Scientist: Which surface does this 64-residue minibinder cover on its target, a bacterial carboxymuconolactone decarboxylase-like domain-containing protein?

Target: MAAERLNINEIDPQAFQPMYAMEKYIHGGTLGEDLLALVKIRASQINGCAYCLDMHGREAREAGVDNRRLDVLAGWREATALFSPRELAALALTEAVTMISAGGVPDDVWNDAAAQFPGTEMPLLLMAISAINVWNRLAVTTHQTLPNMPAAV

Starting binder: GLIELYDYFYENYGEYVSEIEEKLEKGEPLSPFDKYFARQIEYAFLLPKGMTFEDFLKEVKRQR

Structure prediction before any mutation:
Amino acid sequence: MAAERLNINEIDPQAFQPMYAMEKYIHGGTLGEDLLALVKIRASQINGCAYCLDMHGREAREAGVDNRRLDVLAGWREATALFSPRELAALALTEAVTMISAGGVPDDVWNDAAAQFPGTEMPLLLMAISAINVWNRLAVTTHQTLPNMPAAV
Amino acid sequence: GLIELYDYFYENYGEYVSEIEEKLEKGEPLSPFDKYFARQIEYAFLLPKGMTFEDFLKEVKRQR
């Protein structure tokens, strides 16, 4: 396991204050904790953020997301019957926004999301996807250590 | 100890800590963000084994 490069919390905990303000907006909205957890996990899978996967996996189970849906989430396009149309639209948007430099957000992805997330829900969703990508970047870049790691045997 | 750890949380995240404390004192439910924030602390700071952030705040109050 690579050594942690920088512990932001120790050096400057104020660095996370803007992120907590974003999370307060996101979690104070109407998307629901189960949907938010799916979005956060999917982005974290794409970005390879083990720290975020560990945290948000627990969060998802506490929000009522069953283990089978979590087990197949990375392959969701092959398991669409396990997710609602609203969840499918959110997952597609999550992937496109997370991989934004690979070609932006296709019109069909946008149109499906716009149909499922009207009014204030679309800003909430876009901010949720954006925020988790920031957390992923910080954690992966610094090799953020997972908590409660087992002792060396 | 626990008092030092509380002072650290309050110094750096006092707005969020005080919101949770106030709701617990009044018997009010925590918001989804309150729960999210508490989980961040529990996860990131290795609170004493089996201690939730809520339990932590209660123990700090008892020791004062």
């Amino acid at each position: 396991m690579a050594a942690e490069r920088l512990n932001i919390n120790e050096i400057d905990p104020q660095a996370f204050q803007p992120m907590y303000a974003m999370e307060k907006y996101i979690h104070g909205g109407t998307l629901g904790e189960d949907l938010l957890a799916l979005v956060k996990i999917r982005a974290s899978q794409i970005n390879g953020c083990a720290y975020c996967l560990d945290m948000h996996g627990r969060e998802a189970r506490e929000a009522g997301v069953d283990n089978r849906r979590l087990d197949v989430l990375a392959g969701w396009r092959e398991a669409t019957a396990l997710f609602s149309p609203r969840e499918l639209a959110a997952l597609a948007l999550t992937e496109a926004v997370t991989m934004i430099s690979a070609g932006g957000v296709p019109d069909d992805v946008w149109n499906d999301a716009a149909a499922q997330f009207p009014g204030t829900e679309m800003p909430l969703l876009l901010m949720a996807i954006s925020a988790i990508n920031v957390w992923n970047r910080l954690a992966v870049t610094t090799h953020q250590t997972l908590p409660n790691m087992p002792a060396a045997v | 100890g626990l008092i030092e750890l509380y002072d650290y949380f309050y110094e750096n995240y006092g707005e969020y800590v005080s919101e949770i404390e106030e709701k617990l004192e009044k018997g009010e439910p925590l918001s989804p963000f309150d729960k999210y924030f508490a989980r961040q602390i529990e996860y990131a700071f290795l609170l004493p084994k089996g201690m939730t952030f809520e339990d932590f705040l209660k123990e700090v109050k008892r020791q004062r």

Colleague: A mostly helical patch, where target Tyr20, Met55 and Trp135 lie among charged residues, with Pro147 on an adjoining loop. All structures and outcomes here are computed, not measured.

Scientist: The first trial changes binder tyrosine 13 to phenylalanine in helix 1 and glutamine 40 to arginine in helix 2. Tyr13 hydrogen-bonds to target Asn9 and touches Tyr20; Gln40 touches target Met55. True or false: affinity rises.

Colleague: True, predicted affinity rises, making this the best design so far. Phe13 meets target Pro13, Gln17 and Tyr20, while Arg40 spans target Tyr20, Met55 and Trp135. Broader packing by either may help.

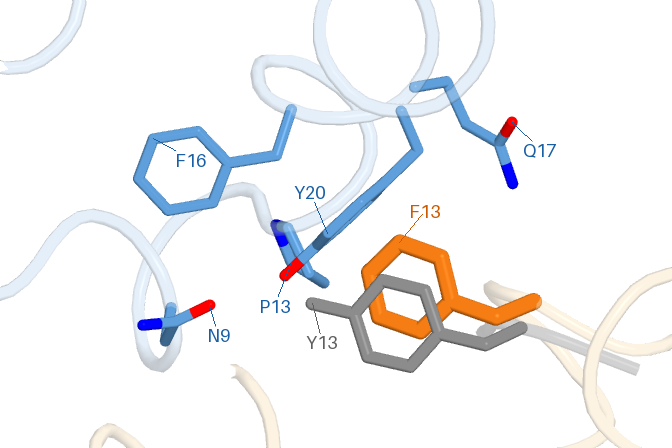
Tyrosine 13 to phenylalanine near target Pro13, Gln17 and Tyr20, with the old side chain gray, the new orange and target residues blue. These views use one predicted model apiece and draw its polar contacts as dashes; the description keeps to bonds found in a majority of the models.

Scientist: Next come asparagine 12 to valine and phenylalanine 33 to leucine. Asn12 hydrogen-bonds to target Gln14 and Gln17; Phe33, in helix 2, rests against target Tyr20, Glu23 and Lys24. Would binding suffer?

Colleague: Yes, predicted binding suffers greatly. No reliable bound arrangement emerges, so blaming the lost amide or ring is conjecture.

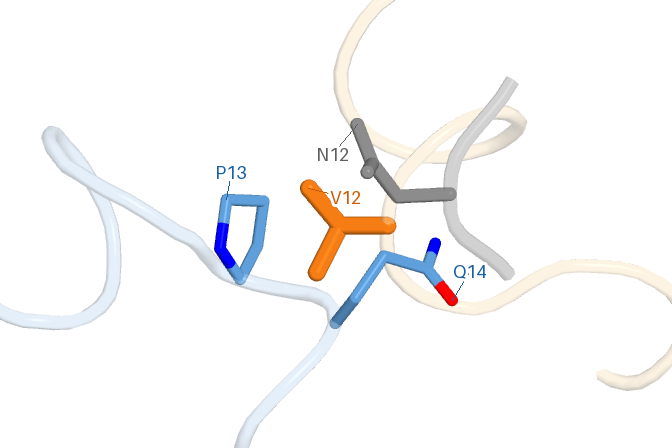
Asparagine 12 to valine, overlaid on the earlier design's pose, near target Pro13 and Gln14.

Scientist: Is binding impaired by phenylalanine 33 to glutamate with alanine 44 to asparagine? Ala44, in helix 2, only grazes target Asn9 and Tyr51.

Colleague: Yes, it is predicted to be impaired. Asn44 hydrogen-bonds to target Tyr51, while Glu33 touches target Lys24 and His27 but misses Tyr20. Lost aromatic packing may outweigh the new bond.

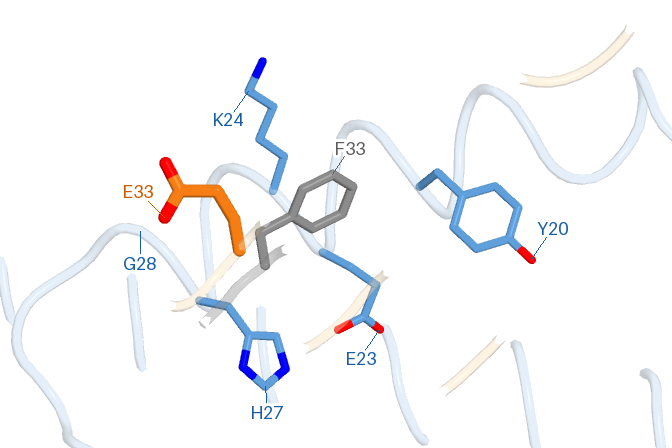
Phenylalanine 33 to glutamate near target Tyr20, Lys24 and His27.

Scientist: Take phenylalanine 37 to methionine and arginine 40 to tryptophan, both at positions touching target Tyr20. Which binds more tightly, this variant or the best design so far?

Colleague: The best design so far, by a wide predicted margin. Met37 still reaches target Tyr20, but Trp40 keeps only target Met55. Its rigid ring may fit poorly where flexible arginine lies.

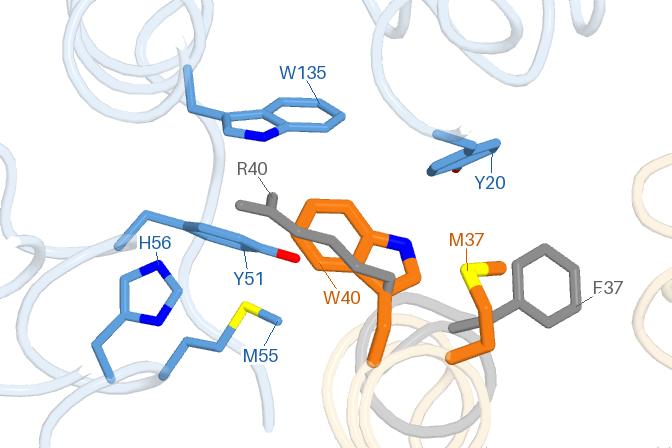
Arginine 40 to tryptophan and phenylalanine 37 to methionine near target Tyr20, Met55 and Trp135.

Scientist: How do phenylalanine 33 to serine and tyrosine 43 to asparagine alter the interaction? Tyr43, in helix 2, lies against target Tyr51, Met55 and Pro147 and hydrogen-bonds to Asp54 and Arg58.

Colleague: The modelled interaction is diminished. Ser33 retains only target Lys24, and Asn43 only target Arg58 and Pro147. Both are probably too small to replace a ring.

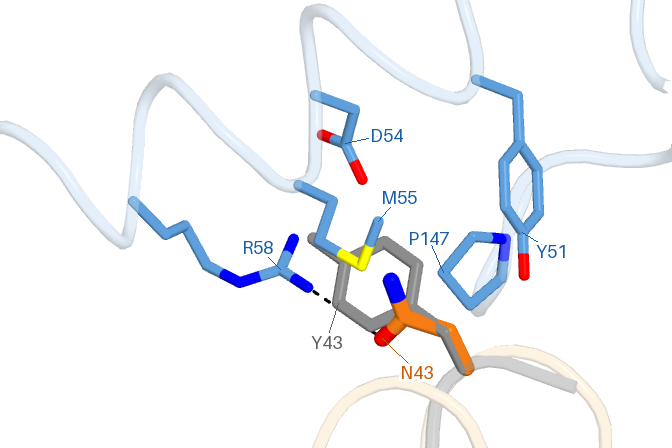
Tyrosine 43 to asparagine near target Tyr51, Asp54, Arg58 and Pro147.

Scientist: Does binding survive phenylalanine 33 to glutamine and alanine 44 to tryptophan intact? These replace the ring on target Tyr20 and the methyl near target Tyr51.

Colleague: No, predicted binding weakens sharply. The binder has no dependable placement, so contacts cannot explain why.

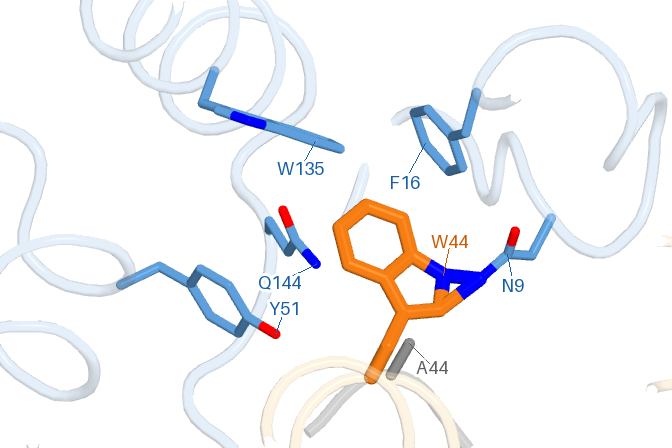
Alanine 44 to tryptophan near target Asn9, Tyr51 and Trp135.

Scientist: Consider asparagine 12 to histidine, beside target Gln14, and arginine 40 to isoleucine, beside target Met55 and Trp135. True or false: these boost affinity.

Colleague: False; computed affinity falls. His12 loses the hydrogen bonds to target Gln14, and Ile40 touches only target Tyr20, perhaps lacking arginine's reach.

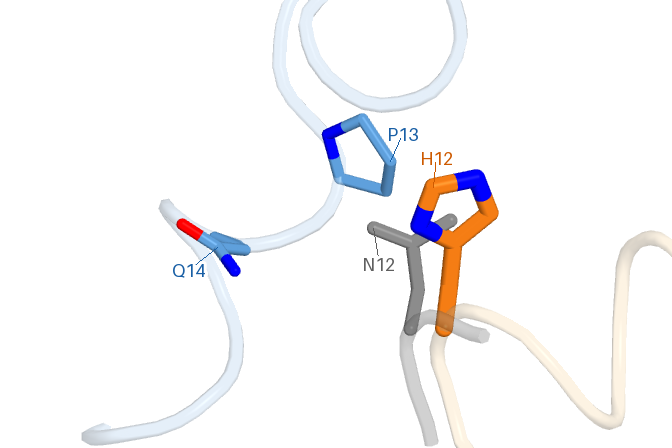
Asparagine 12 to histidine near target Pro13 and Gln14.

Scientist: Would binding suffer with phenylalanine 37 to tyrosine and leucine 46 to phenylalanine, both in helix 2? Phe37 touches target Tyr20; Leu46 currently has no consistent partner.

Colleague: Yes, it is expected to suffer. Tyr37 keeps that contact and Phe46 reaches target Thr145 and Pro147, but binder Tyr36 loses its packing against target Tyr20 and its hydrogen bond to Glu23. That disturbance may cancel the gain.

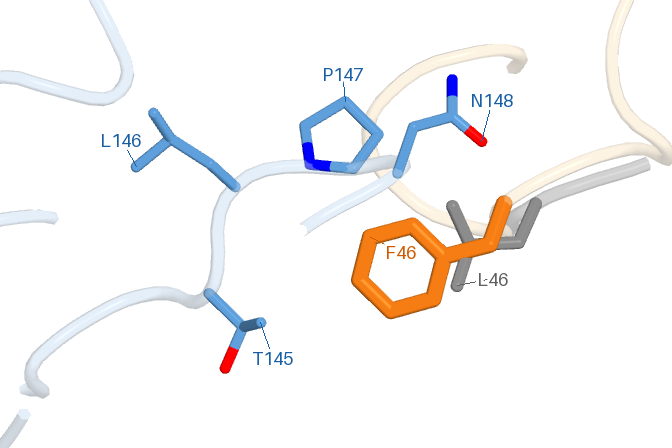
Leucine 46 to phenylalanine near target Thr145 and Pro147.

Scientist: Is binding impaired by phenylalanine 33 to histidine, over target Tyr20, Glu23 and Lys24, with alanine 44 to serine, near target Asn9?

Colleague: Yes, impaired in the prediction. Ser44 touches target Asn9, but His33 keeps only target Lys24. A smaller, polar ring seems a poor replacement, though the substitutions are not separated.

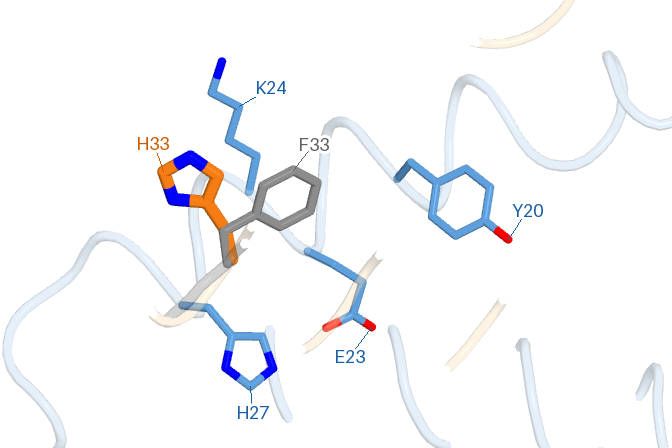
Phenylalanine 33 to histidine near target Tyr20, Glu23 and Lys24.

Scientist: Back at the positions flanking target Tyr20, compare phenylalanine 37 to tryptophan plus arginine 40 to phenylalanine with the best design so far. Which binds more tightly?

Colleague: The best design so far is predicted to, by far. Yet Trp37 touches target Tyr20, and Phe40 keeps arginine's partners and adds target Phe16. Binder Tyr36 again loses contacts with target Tyr20 and Glu23, so the new rings may crowd it.

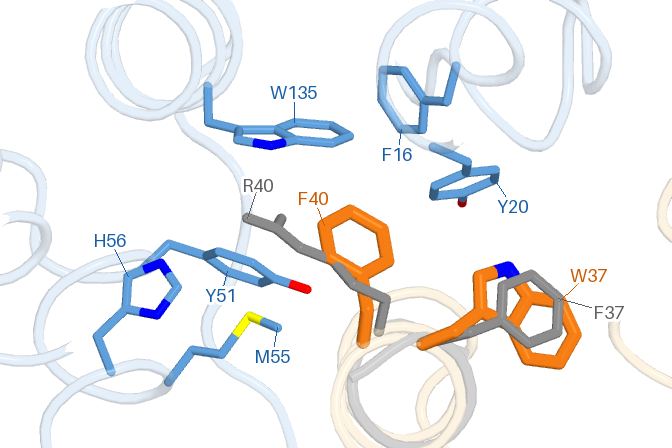
Arginine 40 to phenylalanine and phenylalanine 37 to tryptophan near target Phe16, Tyr20, Met55 and Trp135.

Scientist: How do tyrosine 8 to methionine, glutamate 19 to arginine and phenylalanine 45 to leucine alter the interaction? In helix 1, Tyr8 touches target Pro13 and hydrogen-bonds to Asn9's backbone, and Glu19 forms a salt bridge with target Lys24. Phe45, in helix 2, touches target Asn9.

Colleague: The predicted interaction is enhanced, and all three carry forward. Met8 keeps target Pro13, Leu45 loses steady contact, and Arg19 sits near the like-charged target Lys24. These contacts do not explain the gain, although new packing elsewhere, including binder Phe13 against target Phe16, might contribute.

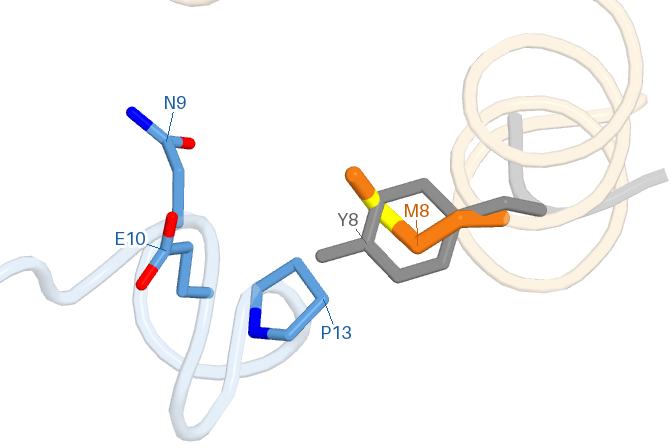
Tyrosine 8 to methionine near target Asn9 and Pro13.

Scientist: Does binding survive arginine 39 to threonine, tyrosine 43 to aspartate and lysine 49 to leucine, all in helix 2? Arg39 forms a salt bridge with target Glu62, Tyr43 hydrogen-bonds to target Asp54, and Lys49's backbone bonds to target Asn148.

Colleague: No, modelled binding drops steeply. Thr39 keeps only target Met55, and Leu49 has no stable partner. Asp43 pairs with target Arg58 but abandons Tyr51, Asp54 and Met55. The new salt bridge probably cannot repay those losses.

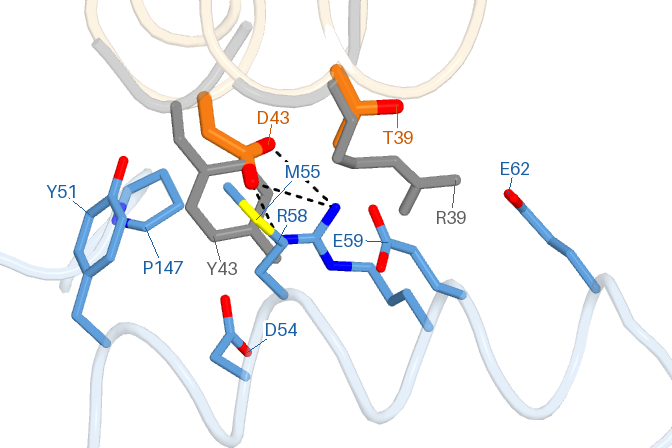
Tyrosine 43 to aspartate and arginine 39 to threonine near target Asp54, Met55, Arg58 and Glu62.

Scientist: Now phenylalanine 9 to leucine and arginine 19 to glutamate. Binder Phe9, in helix 1, has no regular target contact; Arg19 neighbours target Lys24. True or false: affinity increases.

Colleague: True, computed affinity increases, and both are kept. Neither new residue contacts the target consistently. Relief of charge repulsion is plausible, but Leu9 could also matter.

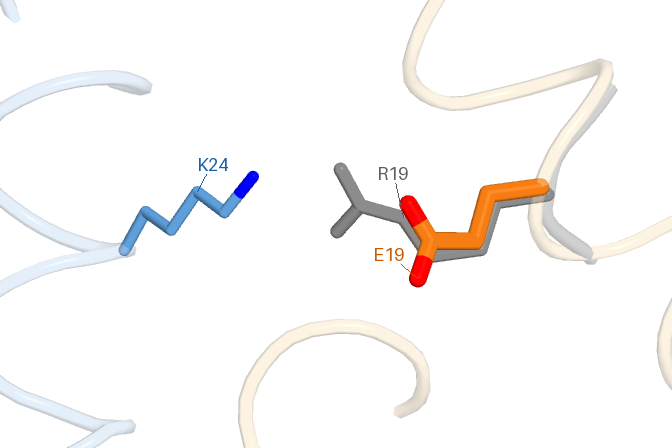
Arginine 19 to glutamate near target Lys24.

Scientist: Would binding suffer from leucine 45 to phenylalanine and leucine 47 to isoleucine? Leu45 lacks a lasting contact, and Leu47 just brushes target Asn148.

Colleague: No, predicted binding improves, and both carry forward. Phe45 regains target Asn9 and Ile47 settles against target Pro147, suggesting that helix 2 is better seated.

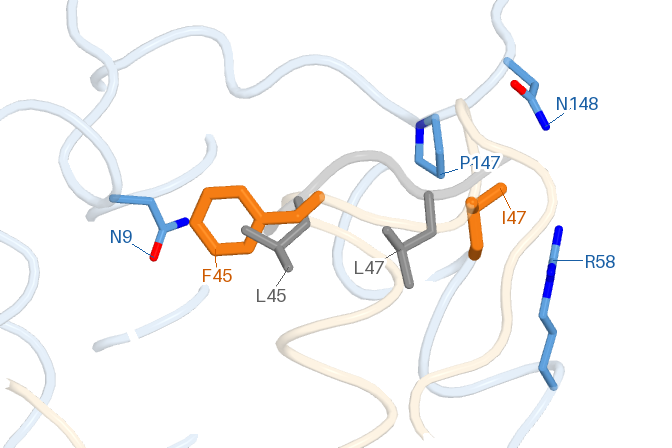
Leucine 47 to isoleucine and leucine 45 to phenylalanine near target Asn9, Pro147 and Asn148.

Scientist: Is binding impaired by arginine 39 to glycine with phenylalanine 45 to leucine? Arg39 engages target Met55 and Glu62, and Phe45 target Asn9.

Colleague: Yes, the prediction has it impaired. Neither replacement holds those contacts, and binder Tyr36 loses hydrogen bonds to target Glu23 and Trp135. Glycine may also loosen the helix.

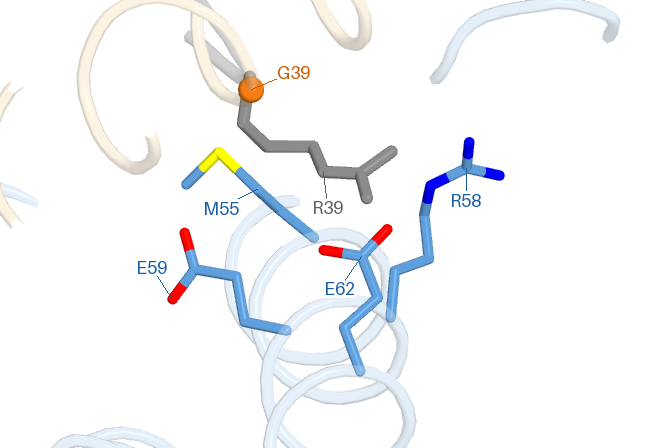
Arginine 39 to glycine near target Met55 and Glu62.

Scientist: Take asparagine 12 to methionine, arginine 39 to glutamine and alanine 44 to serine, at positions facing target Gln14, Glu62 and Asn9 respectively. Does this variant or the best design so far bind more tightly?

Colleague: The best design so far, with much stronger predicted binding. Met12 touches target Pro13 and Gln14 without hydrogen bonds, Gln39 bonds to target Glu59 instead of Glu62, and Ser44 meets target Asn9. The lost polar pairings may be responsible.

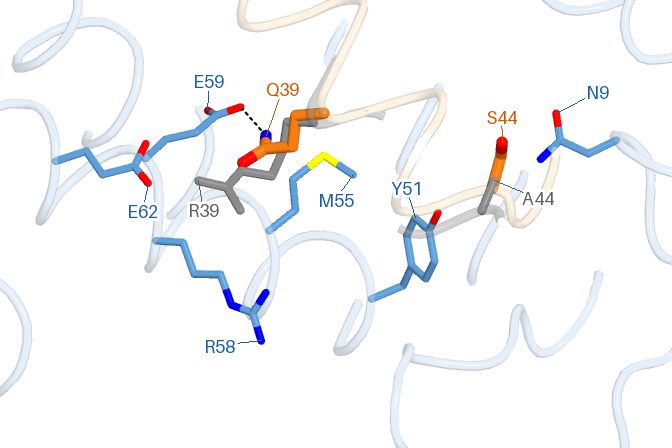
Arginine 39 to glutamine and alanine 44 to serine near target Asn9, Glu59 and Glu62.

Scientist: Which design ranks highest overall?

Colleague: The one carrying Met8, Leu9, Phe13, Arg40 and Ile47, predicted to bind far better than the start: GLIELYDMLYENFGEYVSEIEEKLEKGEPLSPFDKYFARRIEYAFLIPKGMTFEDFLKEVKRQR

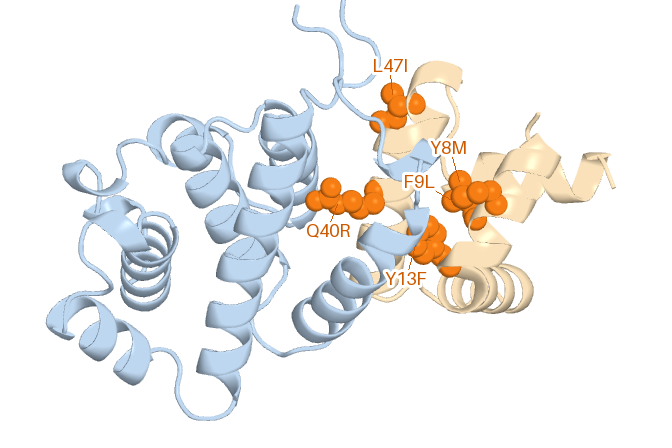
The final complex, with the target pale blue, the binder pale orange and side chains that differ from the start as orange spheres.

Scientist: What does this target want from a binder?

Colleague: The predictions favor aromatic binder residues at 13, 16, 33, 36 and 37 around target Tyr20, with long, flexible Arg40 reaching target Met55 and Trp135. They favor Tyr43 for packing and bonding to target Asp54, Asn12's amide by target Gln14, Arg39's charge by target Glu62, and hydrophobic Phe45 and Ile47 by target Asn9 and Pro147.

Because substitutions come in groups, each preference is an inference. Still, the predictions argue against smaller or polar replacements at binder positions 33 and 43, hydrophobic ones at 40, and extra contacts gained at the expense of binder Tyr36.